Nanobody substitutions against a bacterial SnoaL-like domain-containing protein

The target is a bacterial SnoaL-like domain-containing protein: MNRATFDDYIARFNARDASAFEDYIADDMEMLNGALRFTGVAGMKDHYQNKIWPDFDERLNPLRFIGNDAHVAIEMRTEFEALADNPDTLFGAVRKGEMFVYHGLIMYDLRDGRFTKIQVAYNSFTNIKLDGTEIEMGLPH

The starting nanobody, numbered sequentially along its chain, is: DVQLQASGGGSVQAGGSLRLSCVASQNLNRFATMGWYRQVPGSQRERVALISDDSKYYAGSVEGRFTISRDNAKNSIYLQMNNLKPEDSAVYYCRAAFFVEYWGQGTQVTVSS

Predicted structure:
């Protein structure tokens, strides 16, 4: 997968466009993200549409990219902005505008232009409070 | 895998008190949200009380009567339930979440009028 094709996936993901999962995710795709495990297009939709996007504006930012027909590897910085005050999000209690930031690496395995595995490894997970205080949350694995 | 064991349920008359306990099988991230949910047959689980680091949340129906606390050294949370009402009768479930959620098996609370 070239950078331009990968950037289309990322732009649609960042726009919260779940139809991108229909186009880029294999039915047998395996997600490995710390303790988080799920499969396929159905797993992607359930996780993002029901657990992330209702509470956060998530933006996945590729910083570095390496790709070929079999793999994509990125360094990434992913930002989550809380959309409302909510005591019960995936990241705990939040206030509107509070930020969470992942930094790390993602490996994508490919078959026929579709992701068959997404594996995430984190360097940091940081909460940025409304007053600008930064708190290291610990790694999810 | 994290296992949660809830205990402390029982039967009590209205106006009485109970203390629920939930023990996690391993240390959890201090920012993990732990809390209590309750369910009556035929209804969805309802959120009762949550604790995340130093932040606490209570459902309006229990605020002022219930107190959640955490003991990180024991991997435990507690729910002190005072001035119990028949409407508080339910199975109480412990939950822990940090990116992934885990549920306990529940403990029955029964409040007689």
């Amino acid at each position: 997968m070239n950078r331009a094709t990968f950037d289309d996936y990322i732009a649609r993901f960042n726009a919260r466009d779940a139809s991108a999962f229909e186009d880029y995710i294999a039915d047998d795709m395996e997600m490995l993200n710390g303790a988080l495990r799920f499969t396929g297009v159905a797993g992607m939709k359930d996780h993002y549409q029901n657990k992330i996007w209702p509470d956060f504006d998530e933006r996945l930012n590729p910083l570095r990219f390496i790709g070929n027909d079999a793999h994509v590897a990125i360094e990434m910085r992913t930002e989550f902005e809380a959309l409302a005050d909510n005591p019960d999000t995936l990241f705990g209690a939040v206030r509107k505008g509070e930020m969470f930031v992942y930094h790390g690496l993602i490996m994508y395995d490919l078959r026929d232009g579709r992701f068959t595995k997404i594996q995430v490894a984190y360097n940091s997970f940081t909460n940025i409070k409304l007053d600008g205080t930064e708190i290291e949350m610990g790694l999810p694995h | 895998d994290v296992q949660l064991q809830a205990s402390g349920g029982g039967s009590v008359q209205a106006g009485g008190s109970l203390r629920l306990s939930c023990v996690a099988s391993q240390n959890l991230n201090r920012f993990a949200t732990m809390g209590w949910y309750r369910q009556v047959p035929g209804s969805q689980r309802e959120r009762v009380a949550l604790i995340s680091d130093d932040s606490k949340y209570y459902a309006g129906s229990v605020e002022g009567r219930f107190t959640i606390s955490r003991d990180n050294a024991k991997n435990s949370i507690y729910l002190q339930m005072n001035n119990l009402k028949p409407e508080d009768s339910a199975v109480y479930y412990c939950r822990a979440a940090f990116f992934v959620e885990y549920w306990g098996q529940g403990t029955q609370v029964t409040v007689s009028s």

All structures and binding effects here are predicted by computation, with none measured experimentally.

1. Problem: How do A97M and F99W, in the binder's CDR3, affect the starting design? Solution: Predicted affinity rises, and this mutant becomes the incumbent. Met97 reaches target Leu90, where alanine had no steady contact. Trp99 keeps the backbone hydrogen bond to Leu90 and the packing against target Phe91 and Pro140, while trading Asn33 and Leu36 for Tyr102 and Phe125. Larger side chains plausibly fill this hydrophobic patch better, though their contributions cannot be separated.

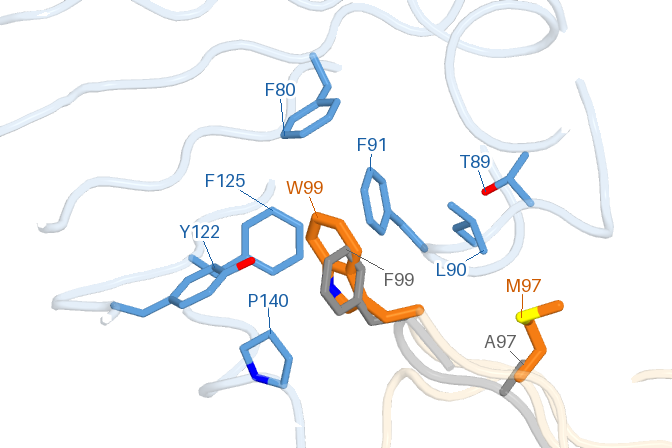
F99W and A97M are shown near target Leu90, Phe91, Phe125 and Pro140, with old side chains gray, new ones orange and target residues blue. The close-ups each come from a single predicted structure, whose polar contacts are dashed; a bond that most other predictions lack is treated as absent in the text.

2. Problem: What follows from F31Y in CDR1 and K56T in CDR2? Solution: The mutant is more likely to bind, by the model, and both substitutions carry forward. Tyr31 rests against target Ile135 and Met137 just as phenylalanine did, and binder position 56 has no steady partner either way. The contacts do not explain the gain.

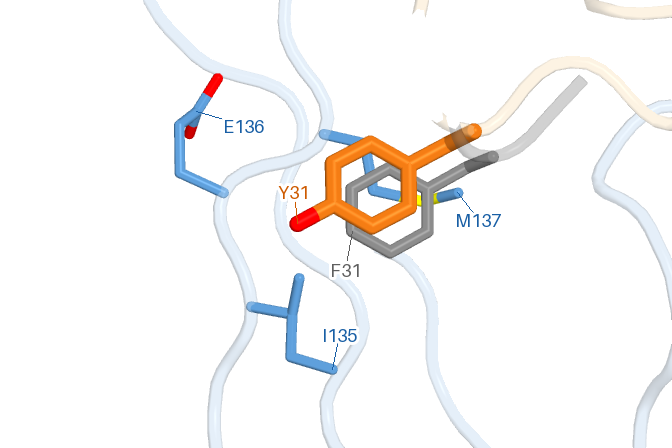
F31Y is shown beside target Ile135, Glu136 and Met137.

3. Problem: How do N29F in CDR1 and S55I in CDR2 fare? Solution: Predicted affinity falls, so the incumbent stays. Binder Asn29 hydrogen-bonds to the backbone of target Met137 and Leu139, which a phenyl ring cannot do. Ile55 gains packing against target Ala93, apparently too little to compensate.

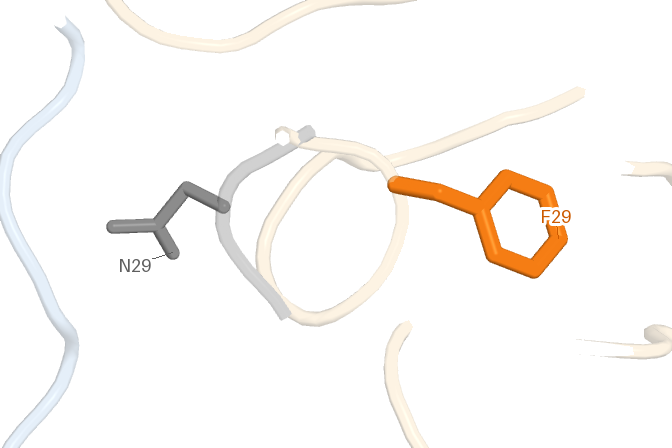
N29F is shown with the old binder laid onto the new pose and no target residue near enough to draw.

4. Problem: What do L28N in CDR1 and Y57K in CDR2 do? Solution: By the model, binding becomes less likely. Asn28 loses leucine's faint contact with target His141, and binder Asn29 and Tyr31 let go of target Met137. Lys57 still meets target Pro87, but a flexible, charged chain may suit proline less than an aromatic face does.

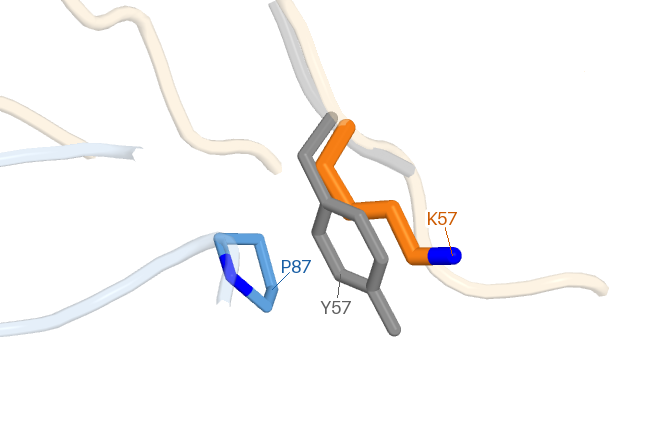
Y57K is shown beside target Pro87.

5. Problem: What if Y57K is paired with W99Y in CDR3? Solution: Predicted affinity falls sharply. The model finds no reliable placement for the binder, so new contacts cannot be read. The milder decline with Y57K in mutant 4 casts suspicion on Tyr99, whose smaller ring and polar hydroxyl may fit poorly among target Phe80, Phe91 and Phe125.

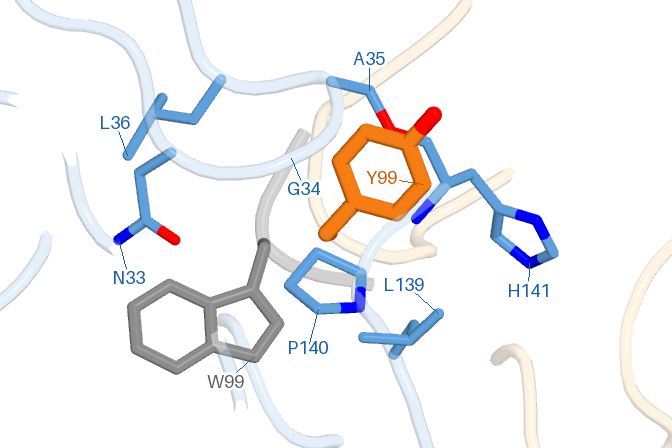
W99Y, laid onto the earlier design's pose, is shown near target Asn33, Leu36 and Pro140.

6. Problem: How does the incumbent respond to Y31F, M97A and W99F, which restore starting residues? Solution: It becomes less likely to bind, by the model. Phe31 loses target Ile135 and Met137, and Ala97 only grazes target Leu90. Phe99 exchanges target Phe80, Tyr102 and Phe125 for Asn33, Leu36 and His47. The remaining K56T evidently cannot sustain the earlier gains alone.

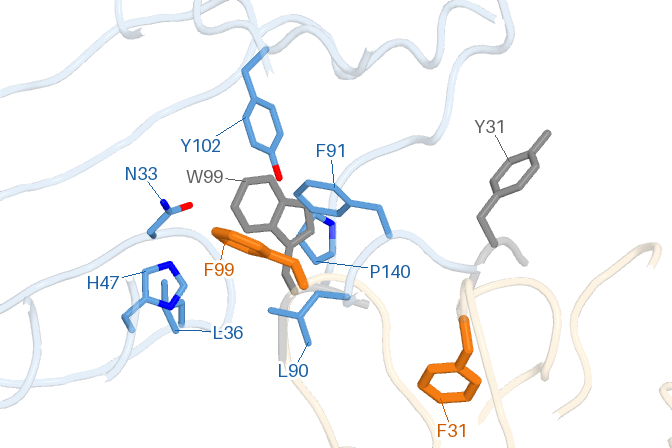
W99F and Y31F are shown with target Asn33, Leu36, His47, Phe91 and Pro140.

7. Problem: What comes of R30I in CDR1 with D53G and Y57D in CDR2? Solution: Predicted affinity falls. Binder positions 30 and 53 have no steady contacts before or after. Asp57 stays against target Pro87, while binder Trp99 loses target Phe80. Replacing a ring with a carboxylate near target Asp88 may be unfavorable, but that substitution is not isolated.

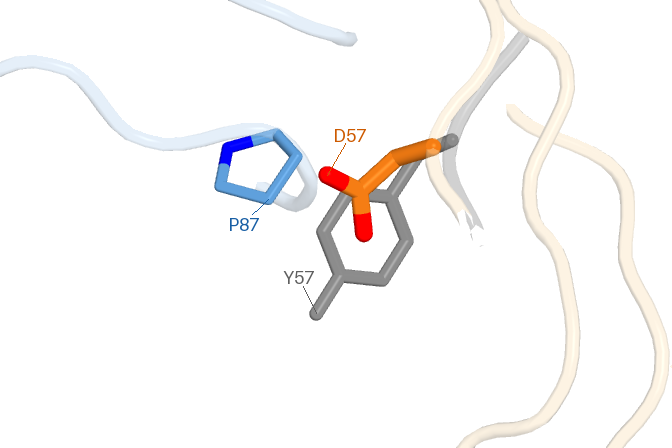
Y57D is shown next to target Pro87.

8. Problem: How do Y31K in CDR1 and S55V in CDR2 compare with the incumbent? Solution: The model makes this mutant less likely to bind. Lys31 gains a hydrogen bond to the backbone of target Ala93, but leaves Ile135 and approaches the target's positive Lys129. Repulsion, along with binder Trp99 losing target Phe125, may outweigh Val55's added packing against Ala93.

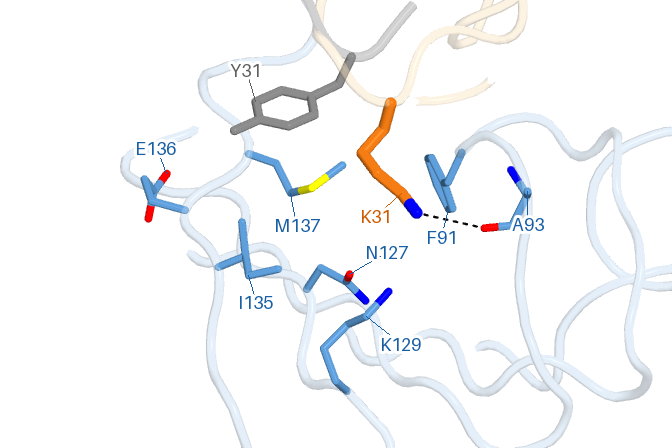
Y31K is shown among target Ala93, Lys129, Ile135 and Met137.

9. Problem: What is the effect of L28I, R30I and T33G, all in CDR1? Solution: Predicted affinity rises greatly, making this the incumbent. The substituted residues hardly contact the target. Elsewhere, binder Ala32 and Phe98 gain target Phe91, and binder Leu50 gains Pro87, while binder Asn29 and Tyr31 release Met137. Glycine may let the loop settle beside target Gly92, but similar shifts occur in losing mutants, so contacts explain this gain only partly.

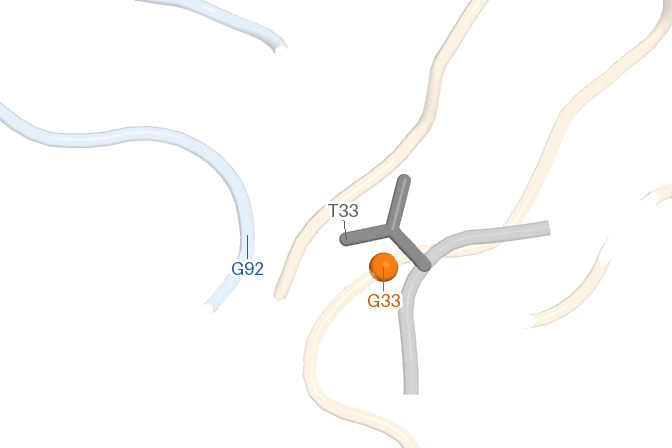
T33G is shown beside target Gly92.

10. Problem: What happens with M97L and W99I in CDR3? Solution: Binding is far less likely, by the model. Leu97 still meets target Leu90, and Ile99 keeps the backbone hydrogen bond there. However, Ile99 gives up target Phe80 and Phe125 while picking up Leu36, suggesting that a short branched chain cannot span the aromatic cluster as tryptophan does.

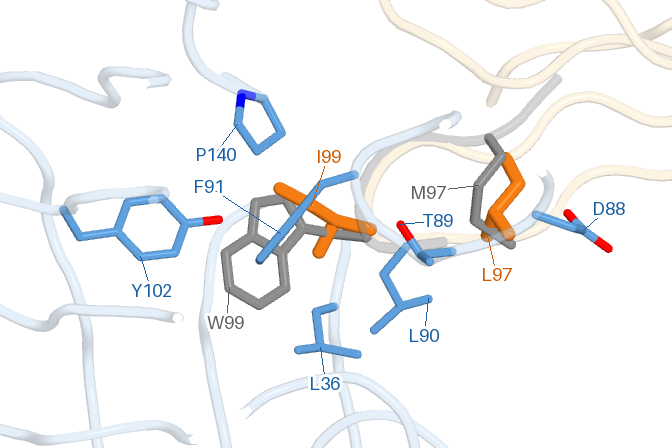
W99I and M97L are shown with target Leu36, Leu90, Phe91 and Pro140.

11. Problem: How do S55Y in CDR2 and W99V in CDR3 fare? Solution: There is a large fall in predicted affinity. Tyr55 spreads over target Pro87, Ala93 and Arg95, where serine only brushed Ala93. Val99 keeps its backbone bond and target Phe91 but loses Phe80, Phe125 and Pro140. Added CDR2 packing seemingly cannot replace tryptophan's.

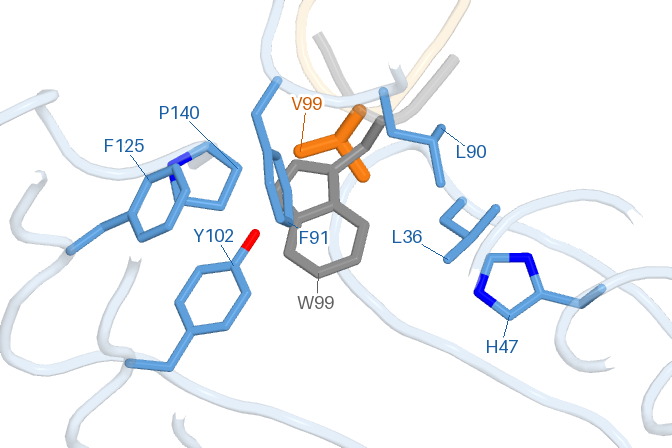
W99V is shown with target Leu90, Phe91, Phe125 and Pro140.

12. Problem: What do Y57H in CDR2 and V100I in CDR3 bring? Solution: Predicted affinity falls. His57 keeps target Pro87, and Ile100 keeps target Ala35 and Leu36. The unchanged partners leave the decline unexplained.

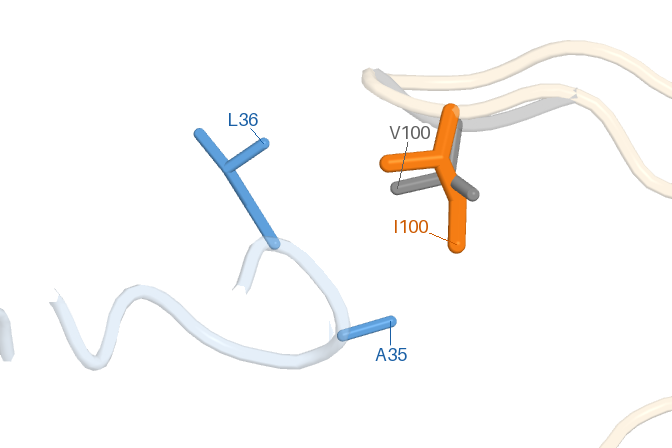
V100I is shown beside target Ala35 and Leu36.

13. Problem: What results from G33K in CDR1 and L50R in CDR2? Solution: The mutant is much less likely to bind, by the model. No trustworthy arrangement of the complex emerges. In the incumbent, Gly33 skims target Gly92, and Leu50 lies against target Pro87 and Asp88. Long, charged side chains may crowd this closely held loop.

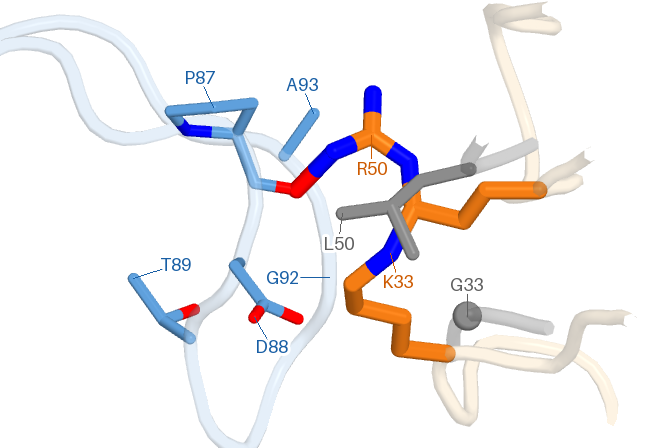
L50R and G33K are shown with target Pro87, Asp88 and Gly92.

14. Problem: How does CDR3 respond to M97V and F98V? Solution: Predicted affinity falls steeply. Val97 retains target Leu90, but Val98 meets only target Pro140, where phenylalanine covered Phe91, Phe125 and Met137. Binder Trp99 also loses Phe125. Reduced hydrophobic burial is a likely cause.

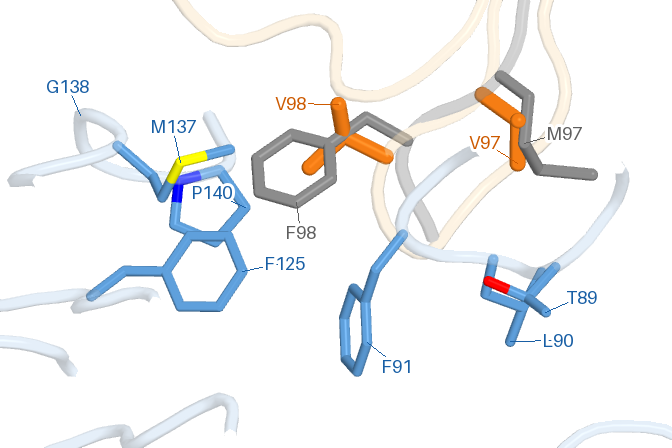
F98V and M97V are shown with target Leu90, Phe91, Phe125, Met137 and Pro140.

15. Problem: What follows from D53S and Y57F in CDR2 with R95K in CDR3? Solution: By the model, binding is far less likely. Ser53 packs against target Ile135, but Phe57 loses target Pro87. Binder Lys95 preserves the salt bridge to target Asp88, yet binder Arg47 and Leu50 stop packing there, and binder Ser52 loses its hydrogen bond to target Ala93. Together, these modest substitutions appear to loosen the grip on that loop.

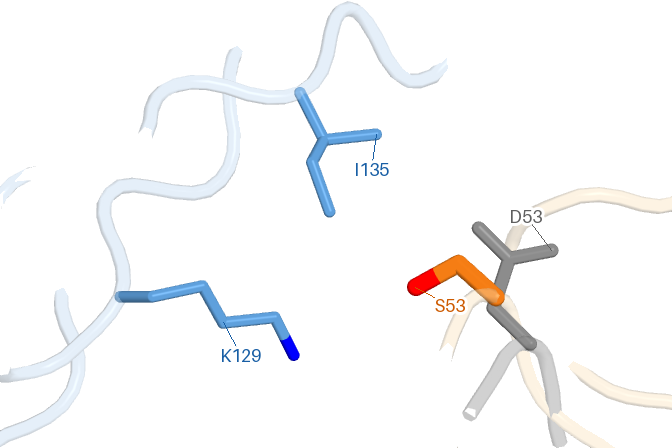
D53S is shown near target Lys129 and Ile135.

16. Problem: What do L50F and Y57W do in CDR2? Solution: Predicted affinity falls a long way. Phe50 keeps target Pro87 but loses Asp88, and Trp57 loses Pro87. The larger rings may not fit, and a new salt bridge from binder Asp53 to target Lys129 does not rescue the mutant.

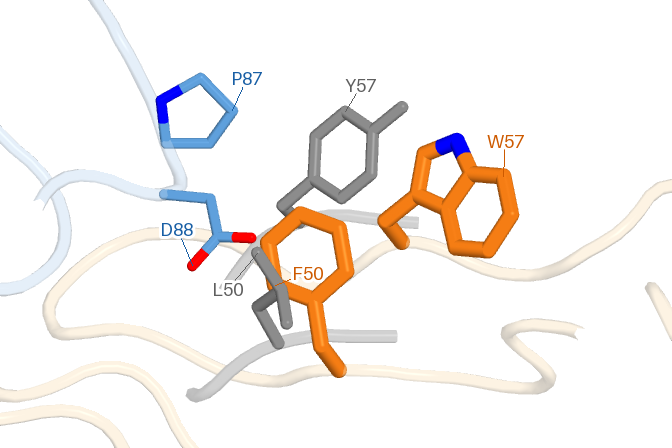
L50F and Y57W are shown beside target Pro87 and Asp88.

17. Problem: How do S55E and Y57N in CDR2 fare? Solution: The mutant is less likely to bind, by the model. Glu55 forms a salt bridge with the target's Arg95, and Asn57 stays on target Pro87, but binder Arg47 loses its packing against target Asp88. Removing the tyrosine ring may cost more than the charge pair returns.

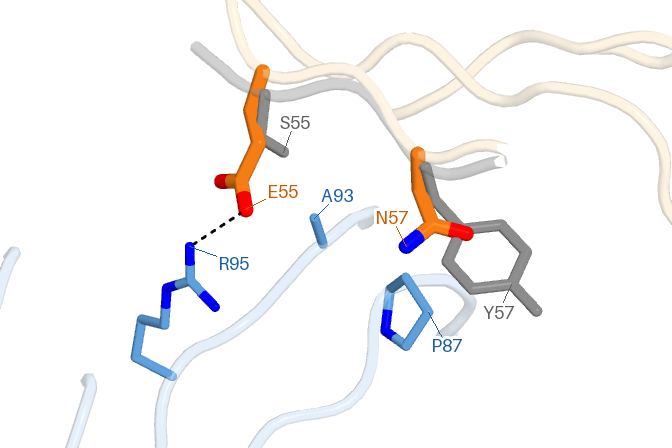
S55E and Y57N are shown with target Pro87, Ala93 and Arg95.

The best design is mutant 9, with predicted affinity far above the start. It carries L28I, R30I, F31Y, T33G, K56T, A97M and F99W: DVQLQASGGGSVQAGGSLRLSCVASQNINIYAGMGWYRQVPGSQRERVALISDDSTYYAGSVEGRFTISRDNAKNSIYLQMNNLKPEDSAVYYCRAMFWVEYWGQGTQVTVSS

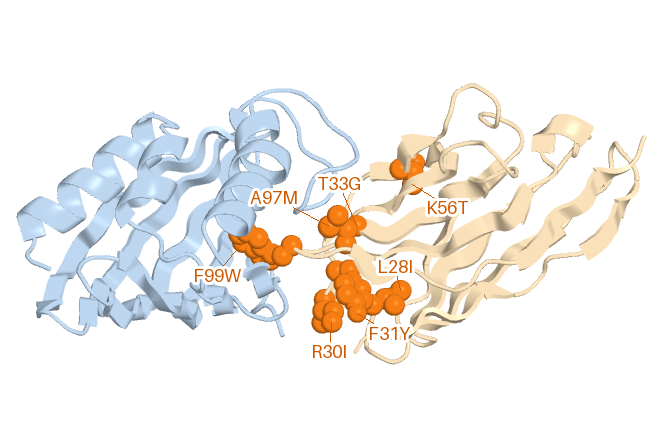
The whole final complex is shown with the target pale blue, the binder pale orange and side chains that differ from the start as orange spheres.

The predictions favor a large hydrophobic CDR3 surface. Binder Met97 covers target Leu90, Phe98 covers Phe91, Phe125 and Met137, and Val100 covers Ala35 and Leu36. Binder Trp99 spans target Phe80, Phe91, Phe125 and Pro140 while its backbone bonds to Leu90.

They also favor a close fit around the target loop from Pro87 to Ala93. Target Asp88 takes salt bridges from binder Arg47 and Arg95 and a hydrogen bond from binder Tyr37. Binder Leu50 and Tyr57 cradle target Pro87, and the binder's small Ala32 and Gly33 sit by target Phe91 and Gly92. Binder Ser52 bonds to the backbone of target Ala93, and binder Asp54 pairs with target Lys129.

The predictions disfavor smaller side chains at binder positions 98 and 99, extra bulk at 33 or 50, positive charge at 31, and every tested replacement of Tyr57. Added contacts at 55 never offset the accompanying losses. Because the substitutions come in groups, these single-position preferences remain inferences.